How does a small protein hold on to a surface where greasy side chains lie among polar and charged ones? It has to cover nonpolar atoms without crowding them, and offer a partner to the polar groups it takes out of water. Here the surface belongs to a putative glutathione S-transferase, and the binder is a 73-residue miniprotein.

Target sequence: MVDFPPKQKAPEYLEINPIGSLPFFIDGDTRINESAAILEYLAAKYDAGGLRATPDEADFGQWLNWIHFGEASLTTPLATVFRYAMGLPKEQRLPQVAEDYAAFFFDRLQAVERAVSEREYLCGRFTLADISVGYALYLANFLRLGKRFPPAVSAYFERLQQRPAFAAAANHGMPQP

Starting binder: MIYSVIFKDKDGKLRIKKVDAKNLLEAVDEVKEEADPKNKKGNFIKIGPLKDDNIKIKGIEELLFFVIKSIEL

Every structure and outcome below comes from computation, and none is measured in the laboratory. Each trial alters the binder and is compared with the best design so far, which at first is the starting one. Changes carry forward only where stated.

What do D52T, L64R, F66L and I68A do together? They are expected to hurt, and the variant has no reliable placement on the target. Beforehand, the binder's second helix rests L64 and I68 against target L39 and I131, while binder D52 and F66 meet target H172. Putting a charge into that greasy patch and shrinking its neighbor could both be costly, but the four changes cannot be separated.

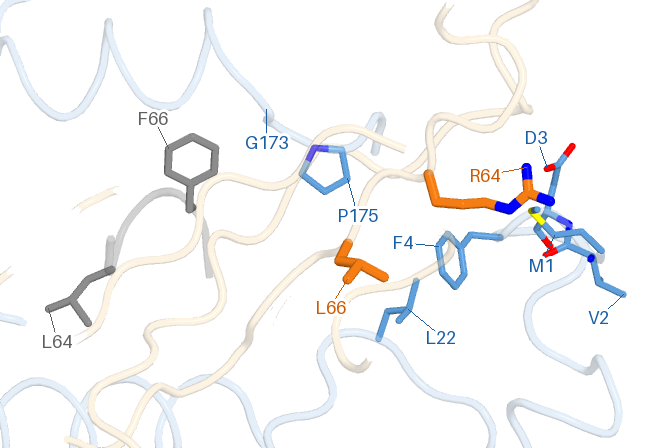
L64R and F66L laid onto the earlier pose near target F4, L22 and G173, with old side chains gray, new ones orange and target residues blue. Only one of the repeated predictions is pictured each time, with dashes for its possible hydrogen bonds; only those that persist from model to model count as bonds in the text.

How does E61Y with L64D fare? The pair is predicted to destabilize the complex, leaving its arrangement uncertain. Binder E61 starts with a salt bridge to target R163, which tyrosine cannot form. Aspartate at 64 puts a charge where leucine lies among target L39, L42 and I131. Either could be responsible.

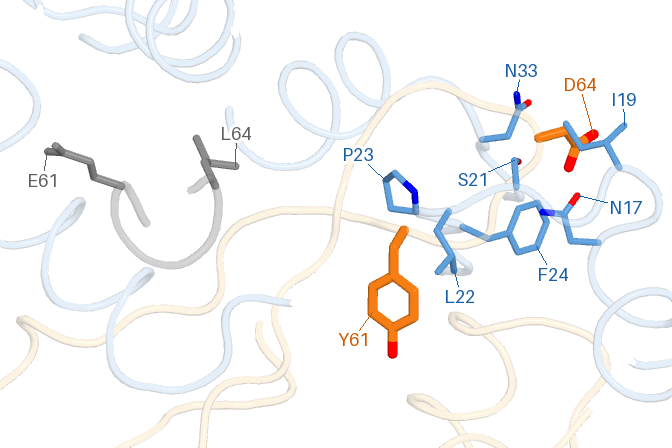
L64D and E61Y laid onto the earlier pose, with target I19, L22, P23 and F24.

What about L50Q and E61P? These are computed to be unfavorable, with no dependable model of the complex. Binder L50, in a loop, has no consistent target partner to lose. That makes proline the likelier cause, since it removes the charge facing target R163 and can disturb the binder's helix.

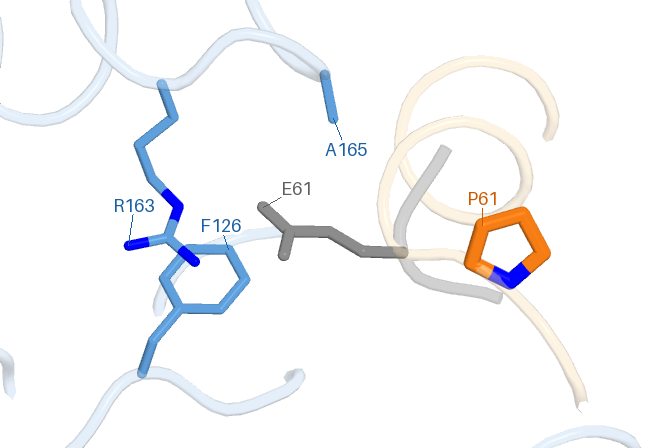
E61P with target F126, R163 and A165.

Do Y3L and L63M make a difference? The prediction is essentially unchanged. Leucine at 3, in the binder's first strand, gives up the tyrosine's contact with target I16, and methionine at 63 only grazes target L42, where leucine sits more closely. Neither contact appears essential in this pose.

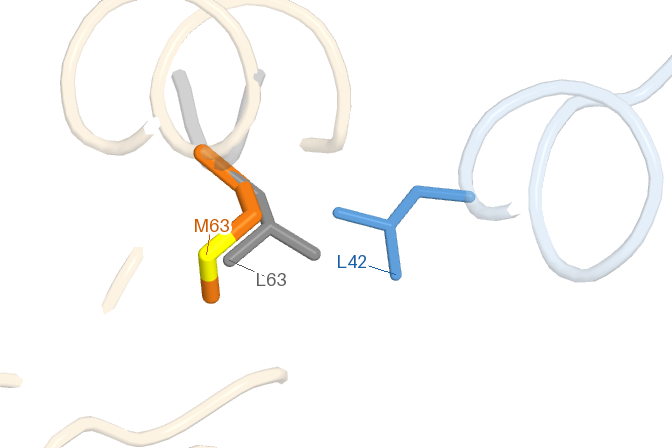
L63M with target L42.

What follows from I47M, K51Y, I55A and S70L? The set is expected to hurt, and its position on the target is in doubt. Of the original residues, only I55 has a firm target contact, with H172. Alanine may be too short to keep it, although the bulkier side chains at 51 and 70 could also interfere.

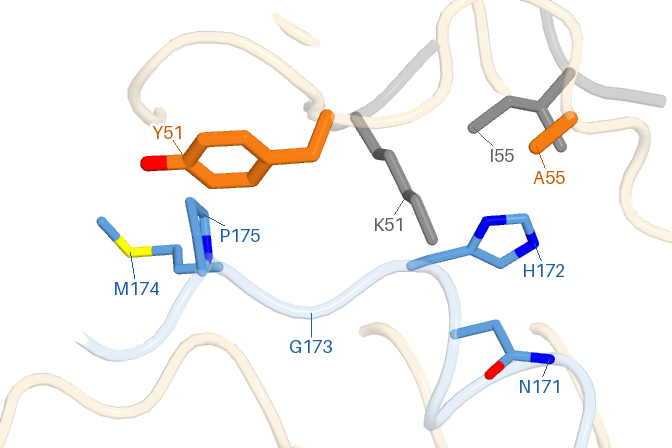
K51Y and I55A with target N171, H172 and G173.

What does K69M do alone? It is predicted to stabilize the complex. The lysine, on the binder's second helix, lies against target Y135, F166 and A169 and hydrogen-bonds to the F166 backbone. Methionine gives up that bond but keeps those neighbors and adds target Y138 and A170. A flexible, uncharged chain probably suits this pocket of rings and methyl groups better than a charged one. K69M is carried forward in the best design so far.

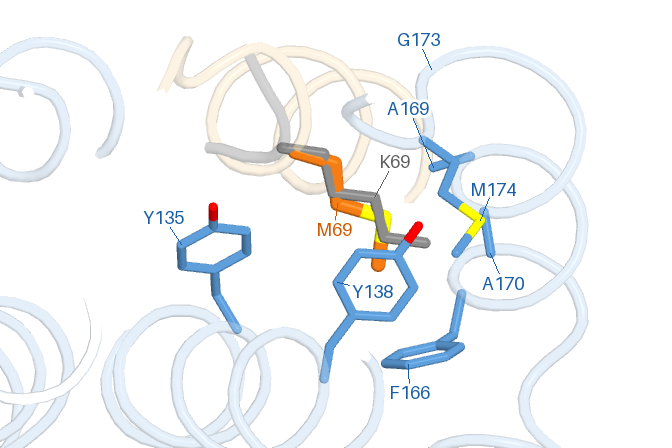
K69M with target Y135, Y138, F166, A169 and A170.

How about E72F, near the binder's C-terminus? It is computed to be about neutral. The glutamate touches target L22 and shares a backbone hydrogen bond with it. Phenylalanine keeps the touch and reaches target F4, but that bond and some contacts elsewhere disappear, so gains and losses may cancel.

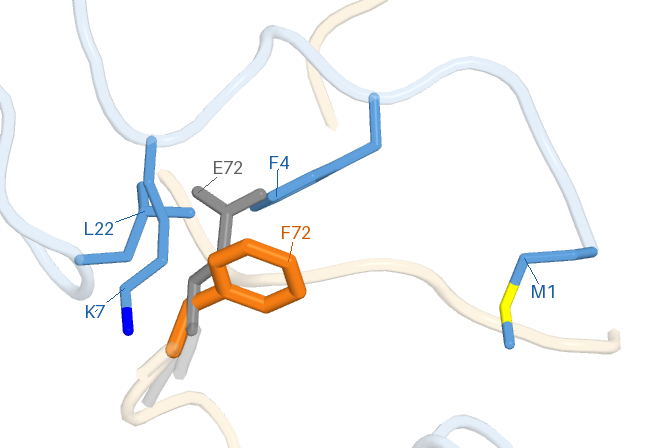
E72F with target F4 and L22.

What is the effect of I68Y? This change is computed to be unfavorable. Tyrosine retains the isoleucine's contacts with target L39, I131 and Y135, and adds hydrogen bonds to target E71 and S132. Meanwhile, binder D52, I60 and F66 each lose a contact. The large ring may shift the helix, or its buried hydroxyl may cost more than it repays. New hydrogen bonds do not guarantee a gain.

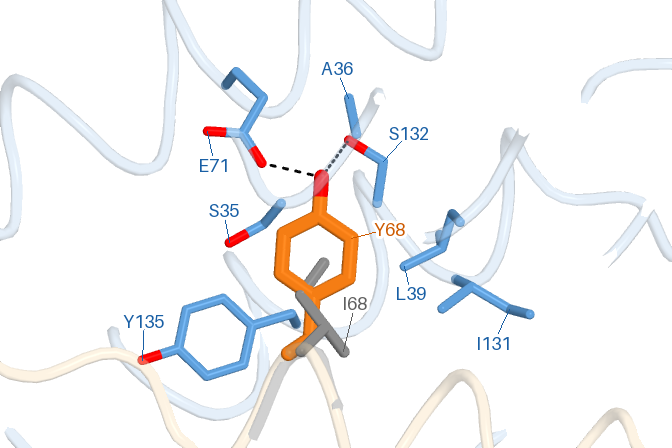
I68Y with target L39, E71, I131, S132 and Y135.

Where do I60V, E61D, L64V and M69L lead? They are predicted to destabilize the complex greatly, and no trustworthy pose emerges. All four original residues touch the target from the same helix, including I60 at target L42 and Y46. Each replacement is chemically similar but has less reach, so small losses may add up along the helix.

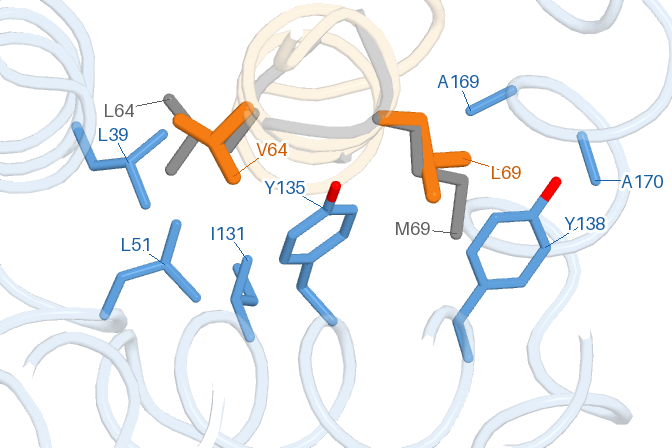
M69L and L64V with target L39, I131, Y135 and Y138.

What comes of I47Y, K51A, F65E and V67L? Together they are expected to hurt. Glutamate at 65 loses target F126 and sets a charge beside target I131 and F166, a plausible cause. However, leucine at 67 also trades target I38 and L39 for L42, and tyrosine at 47 meets target L22. Alanine at 51 preserves the backbone hydrogen bond to target H172, which needs no particular side chain.

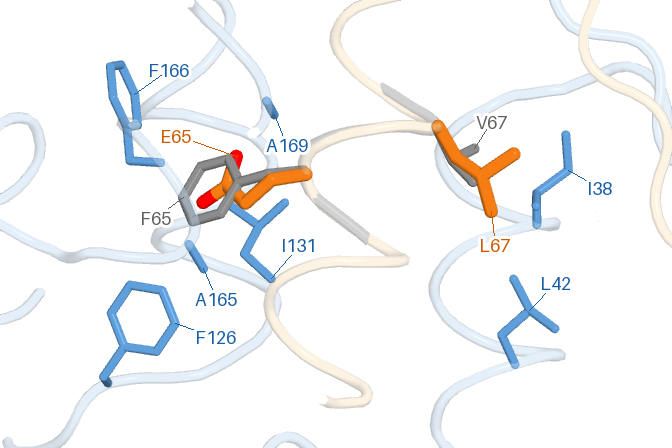
F65E and V67L with target I38, L42, F126, I131 and F166.

How do A21S, F44Y, K46I and E72F perform? The combination is expected to help. The old residues 44 and 46, in the binder's third strand, only skim the target. Now Y44 and I46 form backbone hydrogen bonds with target I26 and F24, pairing the strands, and I46 also leans against target I26. Isoleucine favors strand geometry, which may encourage this pairing. Binder S21 has no lasting contact, and F72 touches target L22 without the former backbone bond. Since E72F is neutral alone, the strand is the likelier source of the gain, though this is not isolated. All four changes join the best design so far.

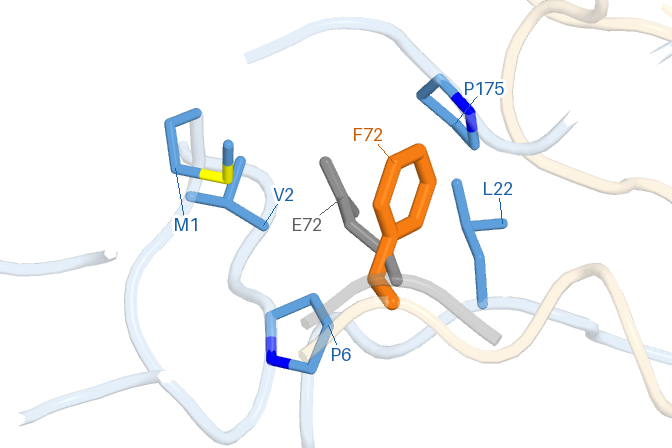
E72F with target V2, P6, L22 and P175.

What does L64V do by itself? It leaves the predicted stability about where it is. Valine loses target L42 but still meets target L39 and I131. This position apparently tolerates a smaller nonpolar side chain, so L64V alone is unlikely to explain the earlier result with I60V, E61D and M69L.

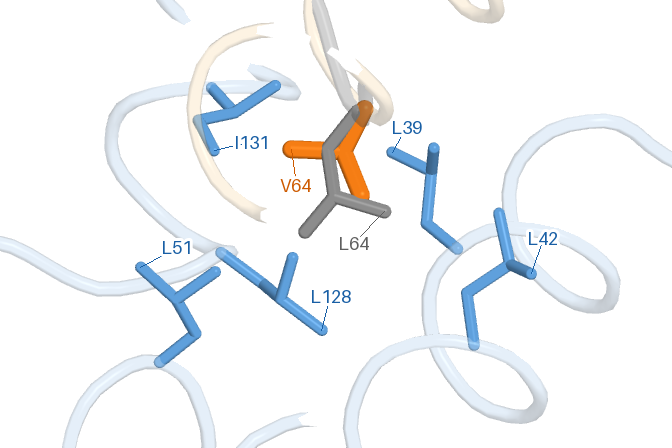
L64V with target L39, L42 and I131.

And if L64V comes with E61D, S70R and L73F? That group is computed to be unfavorable. The shorter aspartate at 61 loses the salt bridge to target R163 and the contact with target F126. Phenylalanine at 73 exchanges target F82 for F4, while arginine at 70, like serine, hardly meets the target. With L64V tolerated alone, the lost bridge is a reasonable suspect, although the other changes may contribute.

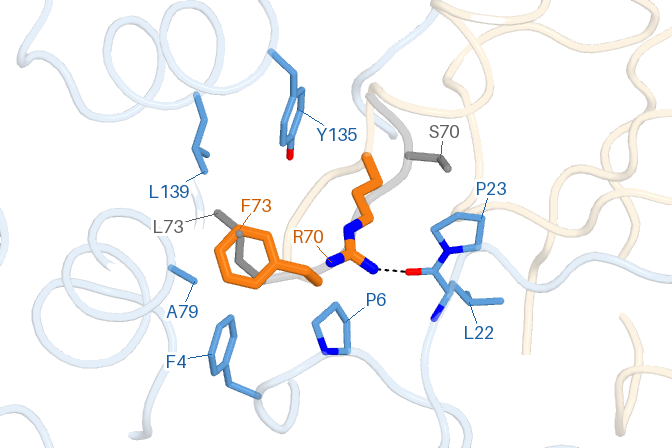
L73F and S70R with target F4, L22, P23, A79 and L139.

What happens with K41E, L50I, I55L and I68V? They are expected neither to help nor to hurt. Valine at 68 keeps target L39, I131 and Y135, and leucine at 55 keeps target H172, which isoleucine at 50 now reaches too. Binder position 41 stays peripheral with either charge. These modest nonpolar swaps seem to cover much the same surface.

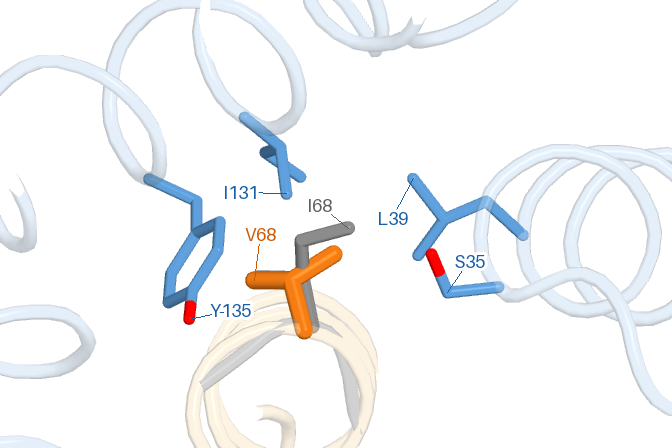
I68V with target L39, I131 and Y135.

What is the result of L25N, G42L, L50K and V67L? They are predicted to destabilize the complex. Asparagine at 25, in the binder's first helix, loses target I16, while lysine at 50 hydrogen-bonds to the target G173 backbone. Leucine at 67 keeps the valine's partners, target I38 and L39. Binder I46 and I47 also lose target contacts, perhaps because replacing the flexible G42 disturbs the strand that follows it.

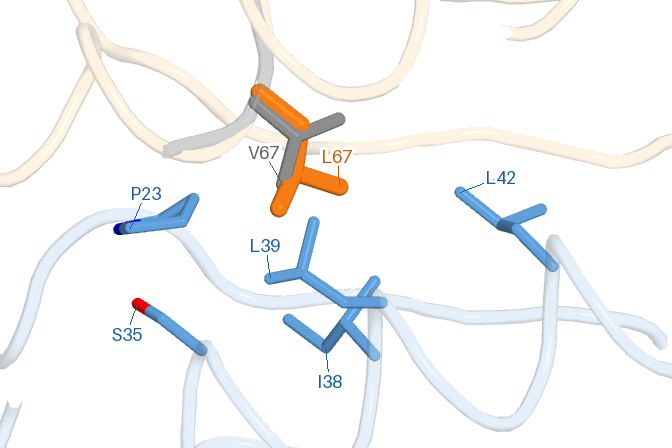
V67L with target I38, L39 and L42.

How does D52I turn out? It is expected to hurt. The aspartate, in a binder loop, hydrogen-bonds to target H172, whereas isoleucine can only rest against it. Distant contacts with target E12 and I16 fade as well. A polar partner probably suits the histidine better, though aspartate may also help shape the loop.

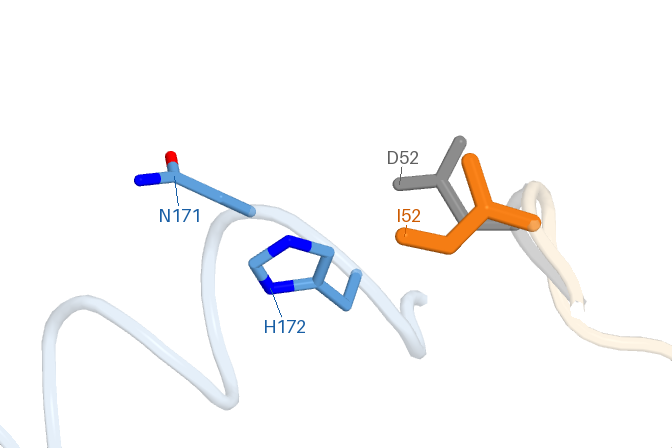
D52I with target N171 and H172.

What about F66A on its own? The change is computed to be unfavorable. Phenylalanine covers target A168, A169 and H172, while alanine merely brushes A169. The hydrogen bonds from binder K51 and D52 to target N171 and H172 vanish too, suggesting that the ring supports the neighboring loop as well as covering the target helix.

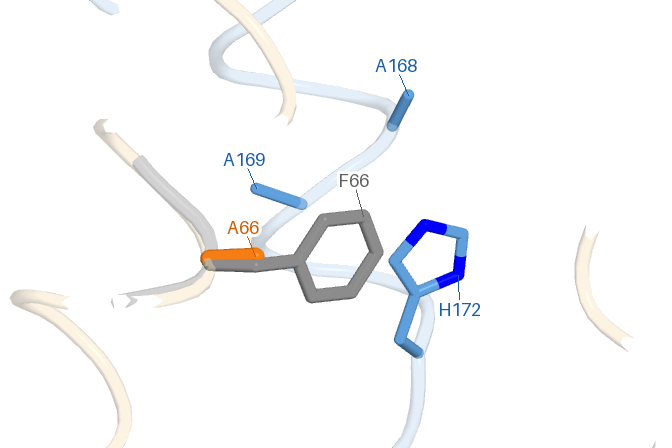
F66A with target A168, A169 and H172.

What do Y3F and G48V do together? They are predicted to stabilize the complex greatly. Tyrosine at 3 and glycine at 48 scarcely reach the target, but phenylalanine settles against target I16 and valine against target P23. The binder also shifts, bringing its M1 onto target Y13 and I16 and its K8 onto target Y46, while its first helix loses contacts. Added nonpolar contact may favor this new seating, but neither change can be credited separately. Both are kept.

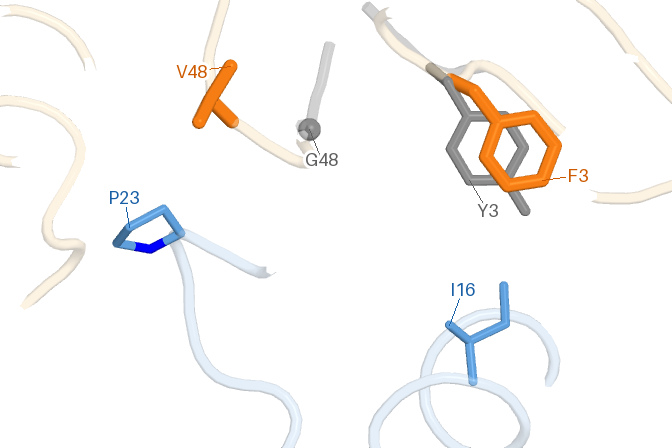
Y3F and G48V with target I16 and P23, the old binder laid onto the new pose.

The best design overall carries Y3F, A21S, F44Y, K46I, G48V, K69M and E72F. It is predicted to form a far more stable complex than the starting binder, with a confidently modelled interface.

Final binder: MIFSVIFKDKDGKLRIKKVDSKNLLEAVDEVKEEADPKNKKGNYIIIVPLKDDNIKIKGIEELLFFVIMSIFL

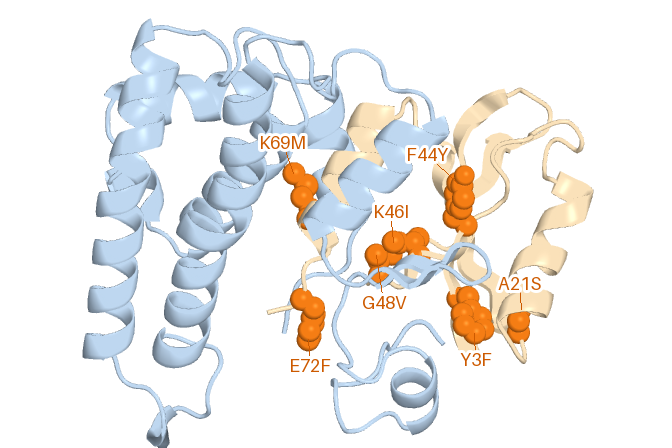
The whole final complex, with the target pale blue, the binder pale orange and side chains that differ from the start as orange spheres.

For this target, the predictions favor a binder helix with a nonpolar face. That means aliphatic residues at 64, 67 and 68 against target I38, L39 and I131, phenylalanine at 65 by target F126 and F166, and a ring at 66 over target A169 and H172. The clearest single gain is methionine at 69, reaching target Y138 and A170. At the edges, they favor keeping binder E61 opposite target R163, although it is never changed alone, and a polar partner for target H172, supplied by binder D52 earlier and E62 in the final pose.

Beyond the helix, the favored design pairs its third strand with target F24 and I26, finally through the backbones of binder I47 and I45, and sets nonpolar side chains at 3 and 48 against target I16 and P23. Valine is tolerated at 64 or 68. The predictions argue against tyrosine at 68, alanine at 66 and isoleucine at 52. On the weaker evidence of combined changes, they also discourage charges at 64 or 65 and shortening several helix side chains at once.